Reading a Nucleotidyltransferase Binder, One Mutation at a Time

The target is Nucleotidyltransferase, or possibly one domain of it: MERLRQRYEDAKRALKTLEEVINEPYSLVVRDATIQRFEYTFEAVWKFLREYLRNKEGIICNSPKSCFRETFGLGFLKEEEAAEFLEMTDRRNETSHTYKEEVAQLIYSKTKGYFFLMQNLVNKLVDKL
The starting binder is an antibody Fv with a heavy chain (HC) and a light chain (LC), each numbered sequentially: VH: QVQLQESGPGLVAPSQSLSITCTVSGFSLRRFTVNWVRQPPGKGLEWLGMIHSNGNTNYNSALKSRLSISKDNSKSQVFLKMNSLHTDDTARYYCARSFLGALIYWGQGTTLTVSS VL: DIVLTQSPASLSASVGETVTITCRASGNPDKYLAWYQQKQGKSPQLLVYYTSIFEDGVPSRFSGSGSGTQYSLKINSLQPDDFGSYYCQHGDYNSWTFGGGTKLEIK

A model of the two together, with the target as the first chain:
């Protein structure tokens, strides 16, 4: 309830910052900012999901992938969307390796799609509140 | 946390029937599919069948005539029954929860020996 | 329906080496291809599924790849704990199947 609302506000704020950068023209500075905003947006979104599952569904999950599997089990995600969130988790885990050009470029190339997946999930969870 | 645990008779005579129970915790059988897999001593893994969240079942076509999988959602139990046992059915039997075409959570397995 | 042909059946390698195990499918598994490790006397443990998605806790020296009917598991810089048996697997709504296995032994 209070913690769930705070997690939602954090996720909403983080998604806003990511939205602002994903349509900017490419530059190395924009790419770096996009990856950083993806990183903390992913963290805020999955922590909101974890609190939602605990508070509203009585489900305990302690990793992003376990939470996304439970979310699929509840019917909030189609199988393809669940696969994309698991793949996104692997890309999030690789953000510490963006000094490698191919890693940075891969994450950047997918971030716009990830934004829409995360925004859609947050909207679905809020609708059930 | 998600857990699966198999329990069965251990030793059964040929031509008789097997019944193994998988007791699950940390998730609802109404929401997830459970699979059965066996492994004969020193051999590879063999898929036996599954029961979907909605209760539909699918079986390994080679074993289908001898297998039956059912569940009790309220007791969190999945049941494997196999008829007309042969010594070749000697194996370790596992239940496992599936997701995205894979088996993520496995029980520890229970050993069945088919012997006179 | 789908048959998985796993190779090699056995493999000897030293700690620190890189190895690749392959899995060929008789029909297109649509990325539904998983890899398991099994230590002697233990339950199988999922490493990679949906071709390349890591299970929690799996070291990054493991990687899965593939497309069409050809799939592989790569293990960089083998550690002592990596020796055991490896299986590929495909599953859909109707049926599941495992490859024949690969026994990875210390040289």
């Amino acid at each position: 309830m209070e913690r769930l609302r705070q997690r939602y506000e954090d996720a909403k704020r983080a998604l806003k910052t990511l939205e602002e950068v994903i349509n900017e023209p490419y530059s190395l500075v924009v790419r770096d900012a996009t990856i950083q905003r993806f990183e903390y947006t992913f963290e805020a979104v999955w922590k909101f999901l974890r609190e939602y599952l605990r508070n509203k569904e009585g489900i305990i999950c302690n990793s992003p992938k376990s939470c996304f599997r439970e979310t699929f089990g509840l019917g909030f995600l189609k199988e393809e969307e669940a696969a994309e969130f698991l793949e996104m988790t692997d890309r999030r885990n690789e953000t510490s390796h963006t000094y490698k050009e191919e890693v940075a470029q891969l994450i950047y190339s997918k971030t716009k799609g990830y934004f829409f997946l995360m925004q859609n999930l947050v909207n679905k969870l809020v609708d059930k509140l | 946390q998600v857990q699966l645990q198999e329990s069965g008779p251990g030793l059964v005579a040929p031509s008789q029937s097997l019944s193994i129970t998988c007791t699950v915790s940390g998730f609802s059988l109404r929401r997830f599919t459970v699979n059965w897999v066996r492994q004969p001593p020193g051999k590879g893994l063999e898929w036996l069948g599954m029961i979907h969240s909605n209760g539909n079942t699918n079986y390994n076509s080679a074993l289908k005539s001898r297998l039956s999988i059912s569940k009790d959602n309220s007791k969190s139990q999945v049941f494997l029954k196999m008829n007309s046992l042969h010594t070749d059915d000697t194996a370790r039997y596992y239940c496992a929860r599936s997701f995205l075409g894979a088996l993520i959570y496995w029980g520890q397995g229970t050993t069945l020996t088919v012997s006179s | 329906d789908i048959v998985l042909t796993q190779s090699p059946a056995s493999l000897s390698a030293s700690v620190g080496e890189t190895v690749t195990i392959t899995c060929r499918a008789s029909g297109n598994p649509d990325k539904y291809l998983a890899w398991y490790q099994q230590k002697q006397g233990k339950s199988p443990q999922l490493l990679v599924y949906y071709t390349s998605i890591f299970e929690d806790g799996v070291p990054s020296r493991f990687s899965g790849s593939g497309s069409g009917t050809q799939y592989s598991l790569k293990i960089n810089s083998l550690q002592p704990d990596d020796f055991g048996s490896y299986y590929c697997q495909h599953g859909d709504y109707n049926s599941w199947t495992f490859g024949g296995g690969t026994k990875l032994e210390i040289k």
Nothing here is measured: the structures are computed, and each verdict on binding is a prediction, drawn from how a structure prediction model rates the interface.

1. The first design carries two mutations, HC S53Y and LC F54K. HC Ser53, in CDR-H2, has no steady contact with the target. LC Phe54, in CDR-L2, packs against the target's Asp90, and its backbone hydrogen-bonds to the target's Lys65 and Asp90. Binding of the binder after this pair of mutations is predicted to be worse than that of the working design, which stays as the start. HC Tyr53 still finds no steady contact, while LC Lys54 keeps only the backbone bond to Lys65. The lost contacts with Asp90 may explain the drop, but with two mutations made together we can't say which is responsible.

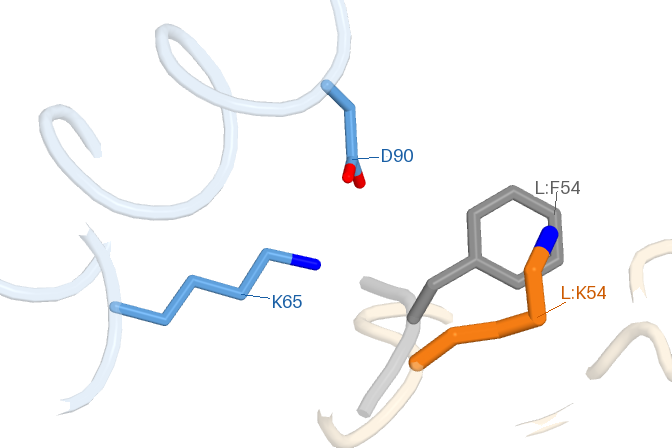
Close-up of LC F54K with the target's Lys65 and Asp90; the old side chain is gray, the new one orange and the target's residues blue. These views use one predicted model apiece and draw its polar contacts as dashes; the description keeps to bonds found in a majority of the models.

2. Now a single mutation at the same light-chain position, LC F54Y. The old residue is again LC Phe54, with its packing on Asp90 and its backbone bonds to Lys65 and Asp90. For the LC F54Y variant, the interface with the target is predicted to bind worse, so the start remains the working design. LC Tyr54 holds the backbone bond to Lys65 but loses both contacts with Asp90. Elsewhere, HC Arg31 gains a salt bridge with the target's Glu57. That gain apparently doesn't make up for what is lost at Asp90, even though the new side chain is still aromatic.

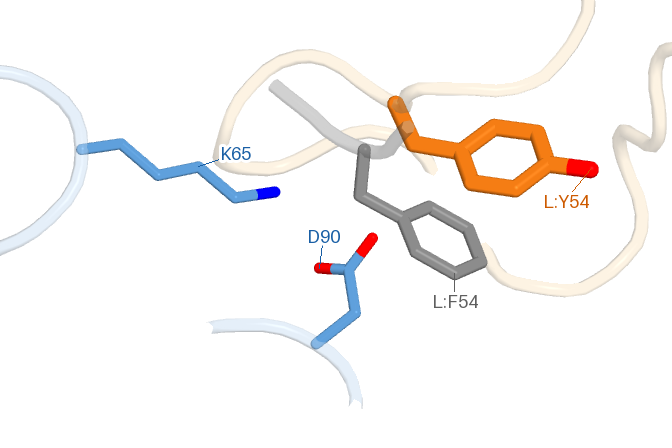
Close-up of LC F54Y with the target's Lys65 and Asp90.

3. Next door in CDR-L2 we try LC I53Y. LC Ile53 is a greasy, medium-sized side chain that packs on the target's Leu86. As long as LC I53Y is included, the binder is expected to underperform the working design by a wide margin, so Ile53 stays. The model can't place the tyrosine with confidence, which leaves no new contacts to read. A likely reason is that tyrosine is bulkier and more polar than the isoleucine that sits against Leu86.

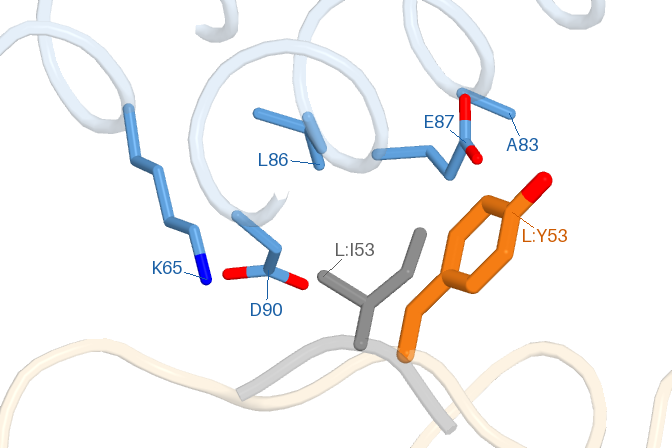
Close-up of LC I53Y with the target's Lys65, Ala83, Leu86, Glu87 and Asp90.

4. Over to the heavy chain and CDR-H3, with HC F99W. HC Phe99 touches four target residues: Arg69, Phe72, Ala82 and Leu86. If HC F99W is engineered into this binder, the target is predicted to find it a much looser partner, and Phe99 is kept. Again the model offers no trustworthy position for the new side chain. Tryptophan is larger than phenylalanine, so the simplest inference is that this spot lacks room for it.

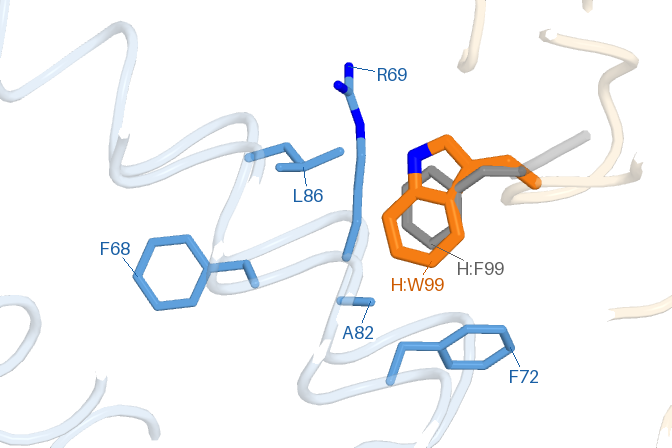
Close-up of HC F99W with the target's Phe68, Arg69, Phe72, Ala82 and Leu86.

5. Here is a subtle one, LC E55D, in CDR-L2. LC Glu55 forms a salt bridge with the target's Arg69. The mutation keeps the negative charge and shortens the side chain by one carbon. Binding of the binder after LC E55D is predicted to be worse than that of the working design, so the glutamate stays. LC Asp55 makes only marginal contact with Arg69. The charge is right, but the shorter side chain probably can't reach well enough to keep the salt bridge.

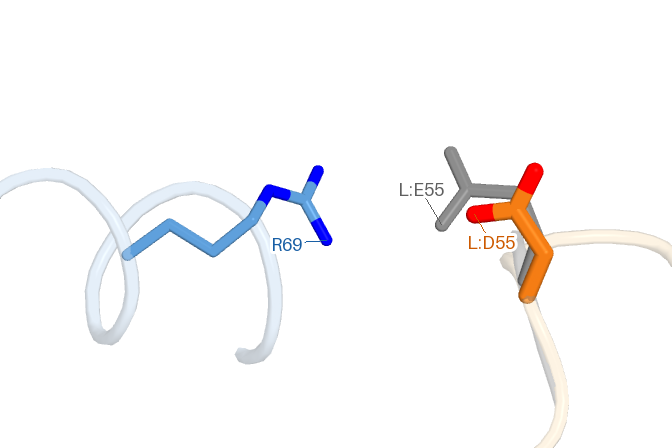
Close-up of LC E55D with the target's Arg69.

6. In CDR-H1 we make HC R31W. HC Arg31 packs on the target's Gly73 and Leu74. For the HC R31W variant, the interface with the target is predicted to bind far worse, and the arginine is retained. The model gives no reliable placement for the tryptophan, so its contacts can't be described. Swapping a flexible, charged side chain for a rigid, bulky aromatic one is a plausible cause.

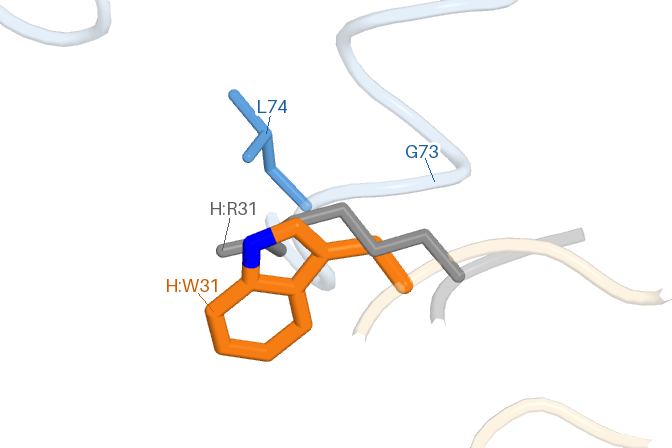
Close-up of HC R31W with the target's Gly73 and Leu74.

7. Back to HC position 99, this time with HC F99M. The phenylalanine still packs on Arg69, Phe72, Ala82 and Leu86. As long as HC F99M is included, the binder is expected to outbind the working design, so this mutation is carried forward. HC Met99 packs on Arg69 and Phe72 only, so the gain doesn't come from a longer list of contacts. Perhaps a slimmer, more flexible nonpolar side chain simply suits the site better than a large ring.

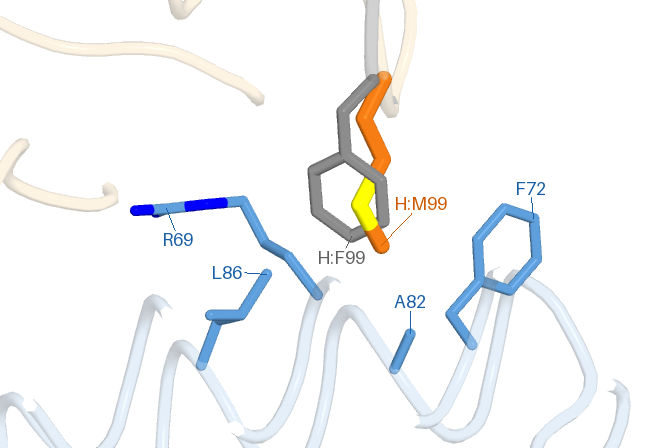
Close-up of HC F99M with the target's Arg69, Phe72, Ala82 and Leu86.

8. With Met99 in place, we return to CDR-H1 for HC R31N. HC Arg31 is packing on Gly73 and Leu74. If HC R31N is engineered into this binder, the target is predicted to find it a much looser partner, and Arg31 stays. HC Asn31 keeps the contact with Gly73 and loses the one with Leu74. Asparagine is shorter than arginine, which probably explains the missing contact, though a single lost contact seems a thin account of so large a drop.

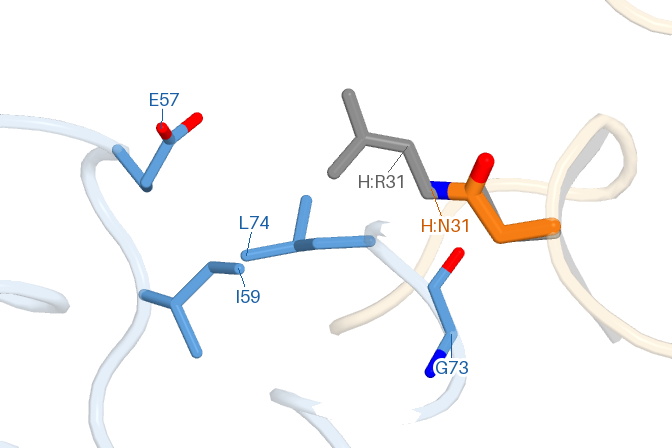
Close-up of HC R31N with the target's Glu57, Ile59, Gly73 and Leu74.

9. The next mutation is HC L100E, in CDR-H3. HC Leu100 packs on the target's Glu79 and Ala83. Binding of the binder after HC L100E is predicted to be far worse than that of the working design, so the leucine holds its place. The model doesn't settle on a dependable position for the glutamate. The likely problem is charge: the mutation brings a second negative group toward Glu79.

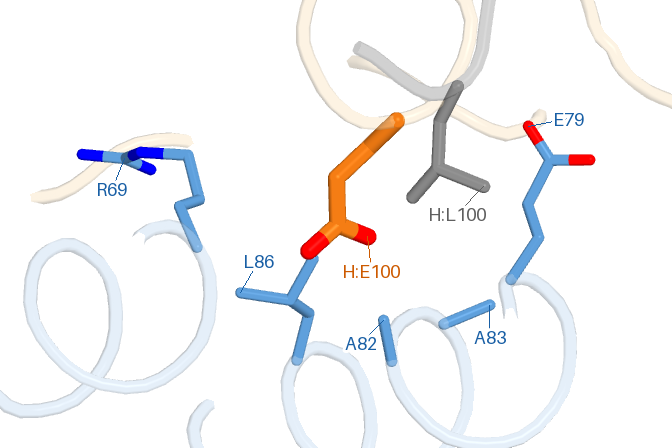
Close-up of HC L100E, laid onto the earlier design's pose, with the target's Arg69, Glu79, Ala82, Ala83 and Leu86.

10. We come back to CDR-H2 with HC S53R, on its own. HC Ser53 still has no steady contact with the target. For the HC S53R variant, the interface with the target is predicted to bind better, and Arg53 joins Met99 in the working design. The side chain of HC Arg53 now hydrogen-bonds to the backbone of Gly73. A long, polar side chain can probably bridge a distance that serine can't.

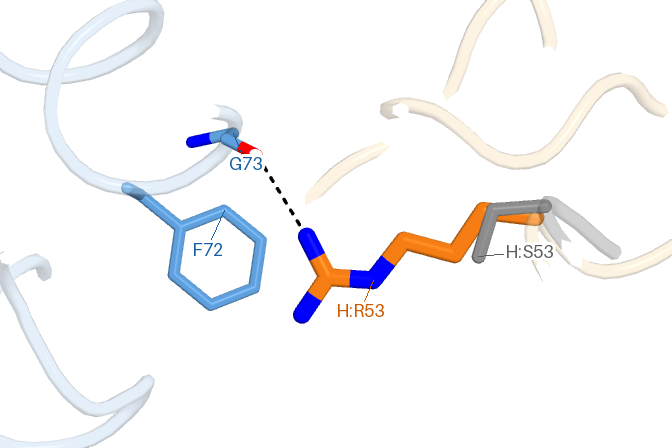
Close-up of HC S53R with the target's Phe72 and Gly73.

11. Now HC R31N again, with Arg53 present this time. HC Arg31 packs on Gly73 and Leu74, as before. As long as HC R31N is included, the binder is expected to track the working design closely; with no gain to bank, Arg31 is kept. HC Asn31 once more touches Gly73 and not Leu74, and LC Ile53 loses a contact with the target's Glu87. The same mutation looked very costly before. One possibility is that Arg53, which also contacts Gly73, now covers for the loss.

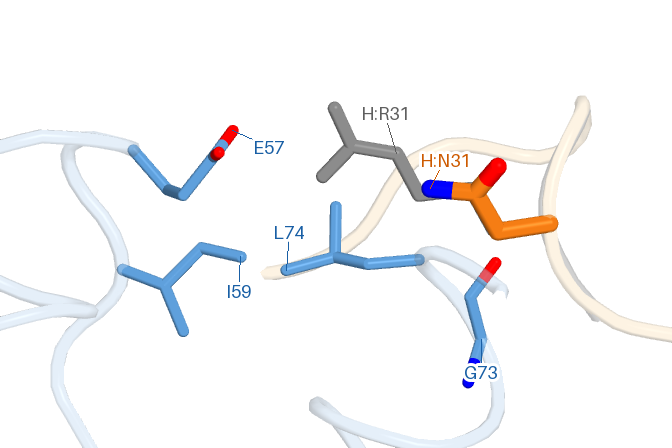
Close-up of HC R31N with the target's Glu57, Ile59, Gly73 and Leu74.

12. Two neighbors in CDR-H3 change together, HC I104Y and HC Y105E. HC Ile104 packs on Arg69, and HC Tyr105 hydrogen-bonds to the same arginine. If this pair is engineered into the binder, the target is predicted to find it a tighter partner, and both mutations are carried forward. HC Tyr104 still packs on Arg69, while HC Glu105 has no steady contact. Around them, LC Tyr49 gains a hydrogen bond to Arg69, LC Asp56 loses a salt bridge with it, and HC Arg97 no longer sits close to that like charge. Easing this repulsion may help, but the pair can't be split into separate contributions.

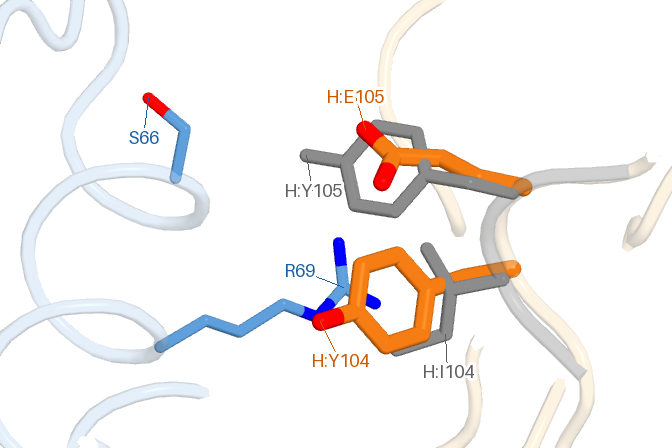
Close-up of HC I104Y and HC Y105E with the target's Ser66 and Arg69.

13. Another pair follows, HC Y104L and LC F54K. HC Tyr104 packs on Arg69; LC Phe54 packs on Asp90 and makes its backbone bonds to Lys65 and Asp90. Binding of the binder after these two mutations is predicted to be worse than that of the working design, so neither is kept. HC Leu104 still packs on Arg69. LC Lys54 retains both backbone bonds but not the packing on Asp90, and LC Ile53 picks up Ala83. The missing packing is a reasonable suspect, though the leucine may share the blame.

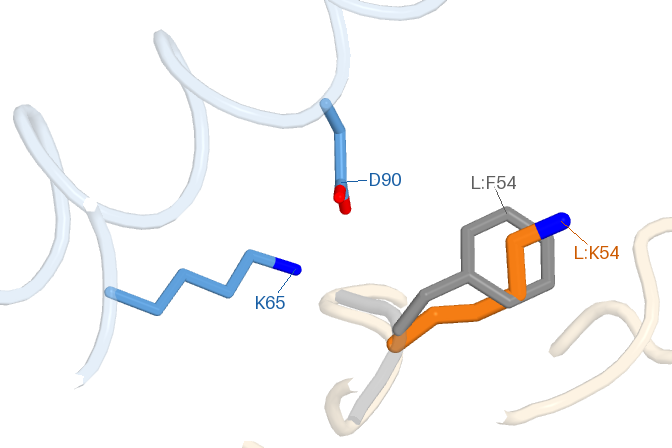
Close-up of LC F54K with the target's Lys65 and Asp90.

14. Position 104 alone now, with HC Y104D. HC Tyr104 is packing on Arg69. For the HC Y104D variant, the interface with the target is predicted to bind far worse, and the tyrosine stays. On paper the chemistry looks attractive, because HC Asp104 forms a salt bridge with Arg69. But HC Phe32 loses its packing on Arg69, and HC Arg97 loses its salt bridge with the target's Glu70. The new charge pair seems to cost more around it than it brings.

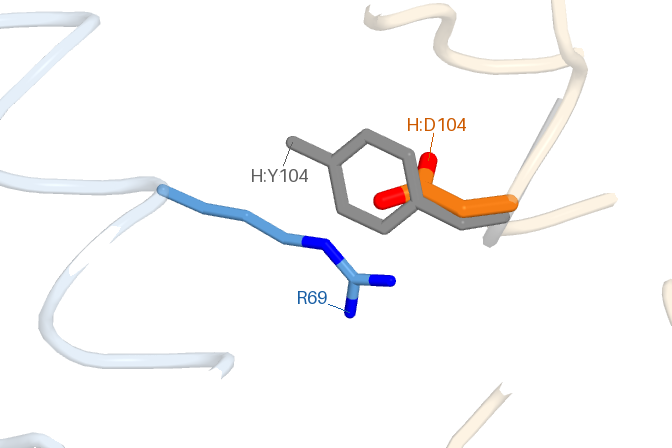
Close-up of HC Y104D with the target's Arg69.

15. We test HC Leu100 a second time, with HC L100N. The leucine packs on Glu79 and Ala83. As long as HC L100N is included, the binder is expected to underperform the working design by a large margin, so Leu100 remains. HC Asn100 actually gains hydrogen bonds with Glu79, through both its backbone and its side chain, and still packs on Ala83. LC Tyr50, however, loses its packing on Ala83. Trading a nonpolar side chain for a polar one seems to be a bad bargain here, even with new hydrogen bonds.

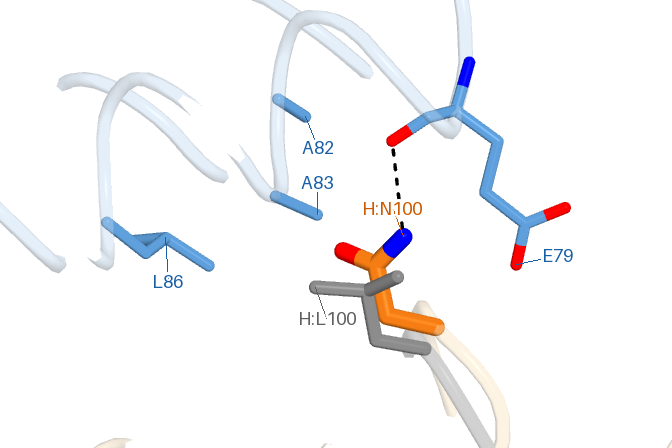
Close-up of HC L100N with the target's Glu79, Ala82, Ala83 and Leu86.

16. The last mutation is LC F54L. LC Phe54 has its packing on Asp90 and its backbone bonds to Lys65 and Asp90. If LC F54L is engineered into this binder, the target is predicted to find it a looser partner, and Phe54 is kept. LC Leu54 preserves both backbone bonds but not the packing on Asp90. LC Tyr49 also loses its hydrogen bond to Arg69, and HC Arg97 again sits near that like charge. Leucine is nonpolar but smaller and has no ring, which may be why the packing goes.

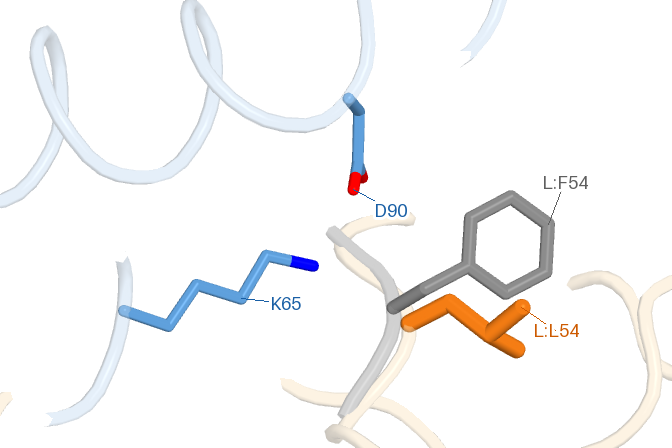
Close-up of LC F54L with the target's Lys65 and Asp90.

So the best design overall is the one reached in paragraph 12, with HC S53R, F99M, I104Y and Y105E. It is predicted to bind far better than the start: VH: QVQLQESGPGLVAPSQSLSITCTVSGFSLRRFTVNWVRQPPGKGLEWLGMIHRNGNTNYNSALKSRLSISKDNSKSQVFLKMNSLHTDDTARYYCARSMLGALYEWGQGTTLTVSS VL: DIVLTQSPASLSASVGETVTITCRASGNPDKYLAWYQQKQGKSPQLLVYYTSIFEDGVPSRFSGSGSGTQYSLKINSLQPDDFGSYYCQHGDYNSWTFGGGTKLEIK

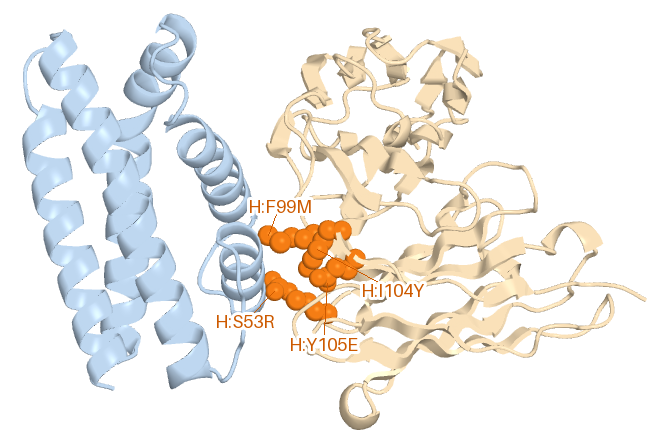
The whole final complex, with the target in pale blue, the binder in pale orange, and the side chains that differ from the start as orange spheres.

What does this target want from a binder? The predictions favor a nonpolar center in CDR-H3. At HC 99, methionine is preferred to phenylalanine, and tryptophan should be avoided. At HC 100, keep leucine: both the charged and the polar replacement fare far worse beside Glu79 and Ala83.

Arg69 is the busiest residue on the target side. LC 55 wants a glutamate, because the shorter aspartate loses the salt bridge. At HC 104, tyrosine is favored over aspartate, so an extra acid near Arg69 isn't automatically welcome. Leucine there was tried only alongside another mutation, and Tyr104 arrived together with Glu105, so their separate merits remain open.

Around Gly73, a long polar side chain at HC 53 is favored, and arginine supplies it. At HC 31, avoid tryptophan. Arginine is the safe choice, while asparagine seems tolerable only once Arg53 is there.

On the light chain, keep isoleucine at 53, against Leu86, rather than tyrosine. Keep phenylalanine at 54: lysine, tyrosine and leucine all lose the packing on Asp90, and every design carrying one of them is predicted to be worse, though lysine was never tried alone. HC Arg97, which pairs with Glu70, and LC Tyr32, which bonds to Glu79, look useful in the model, but neither was mutated, so their importance is still an inference.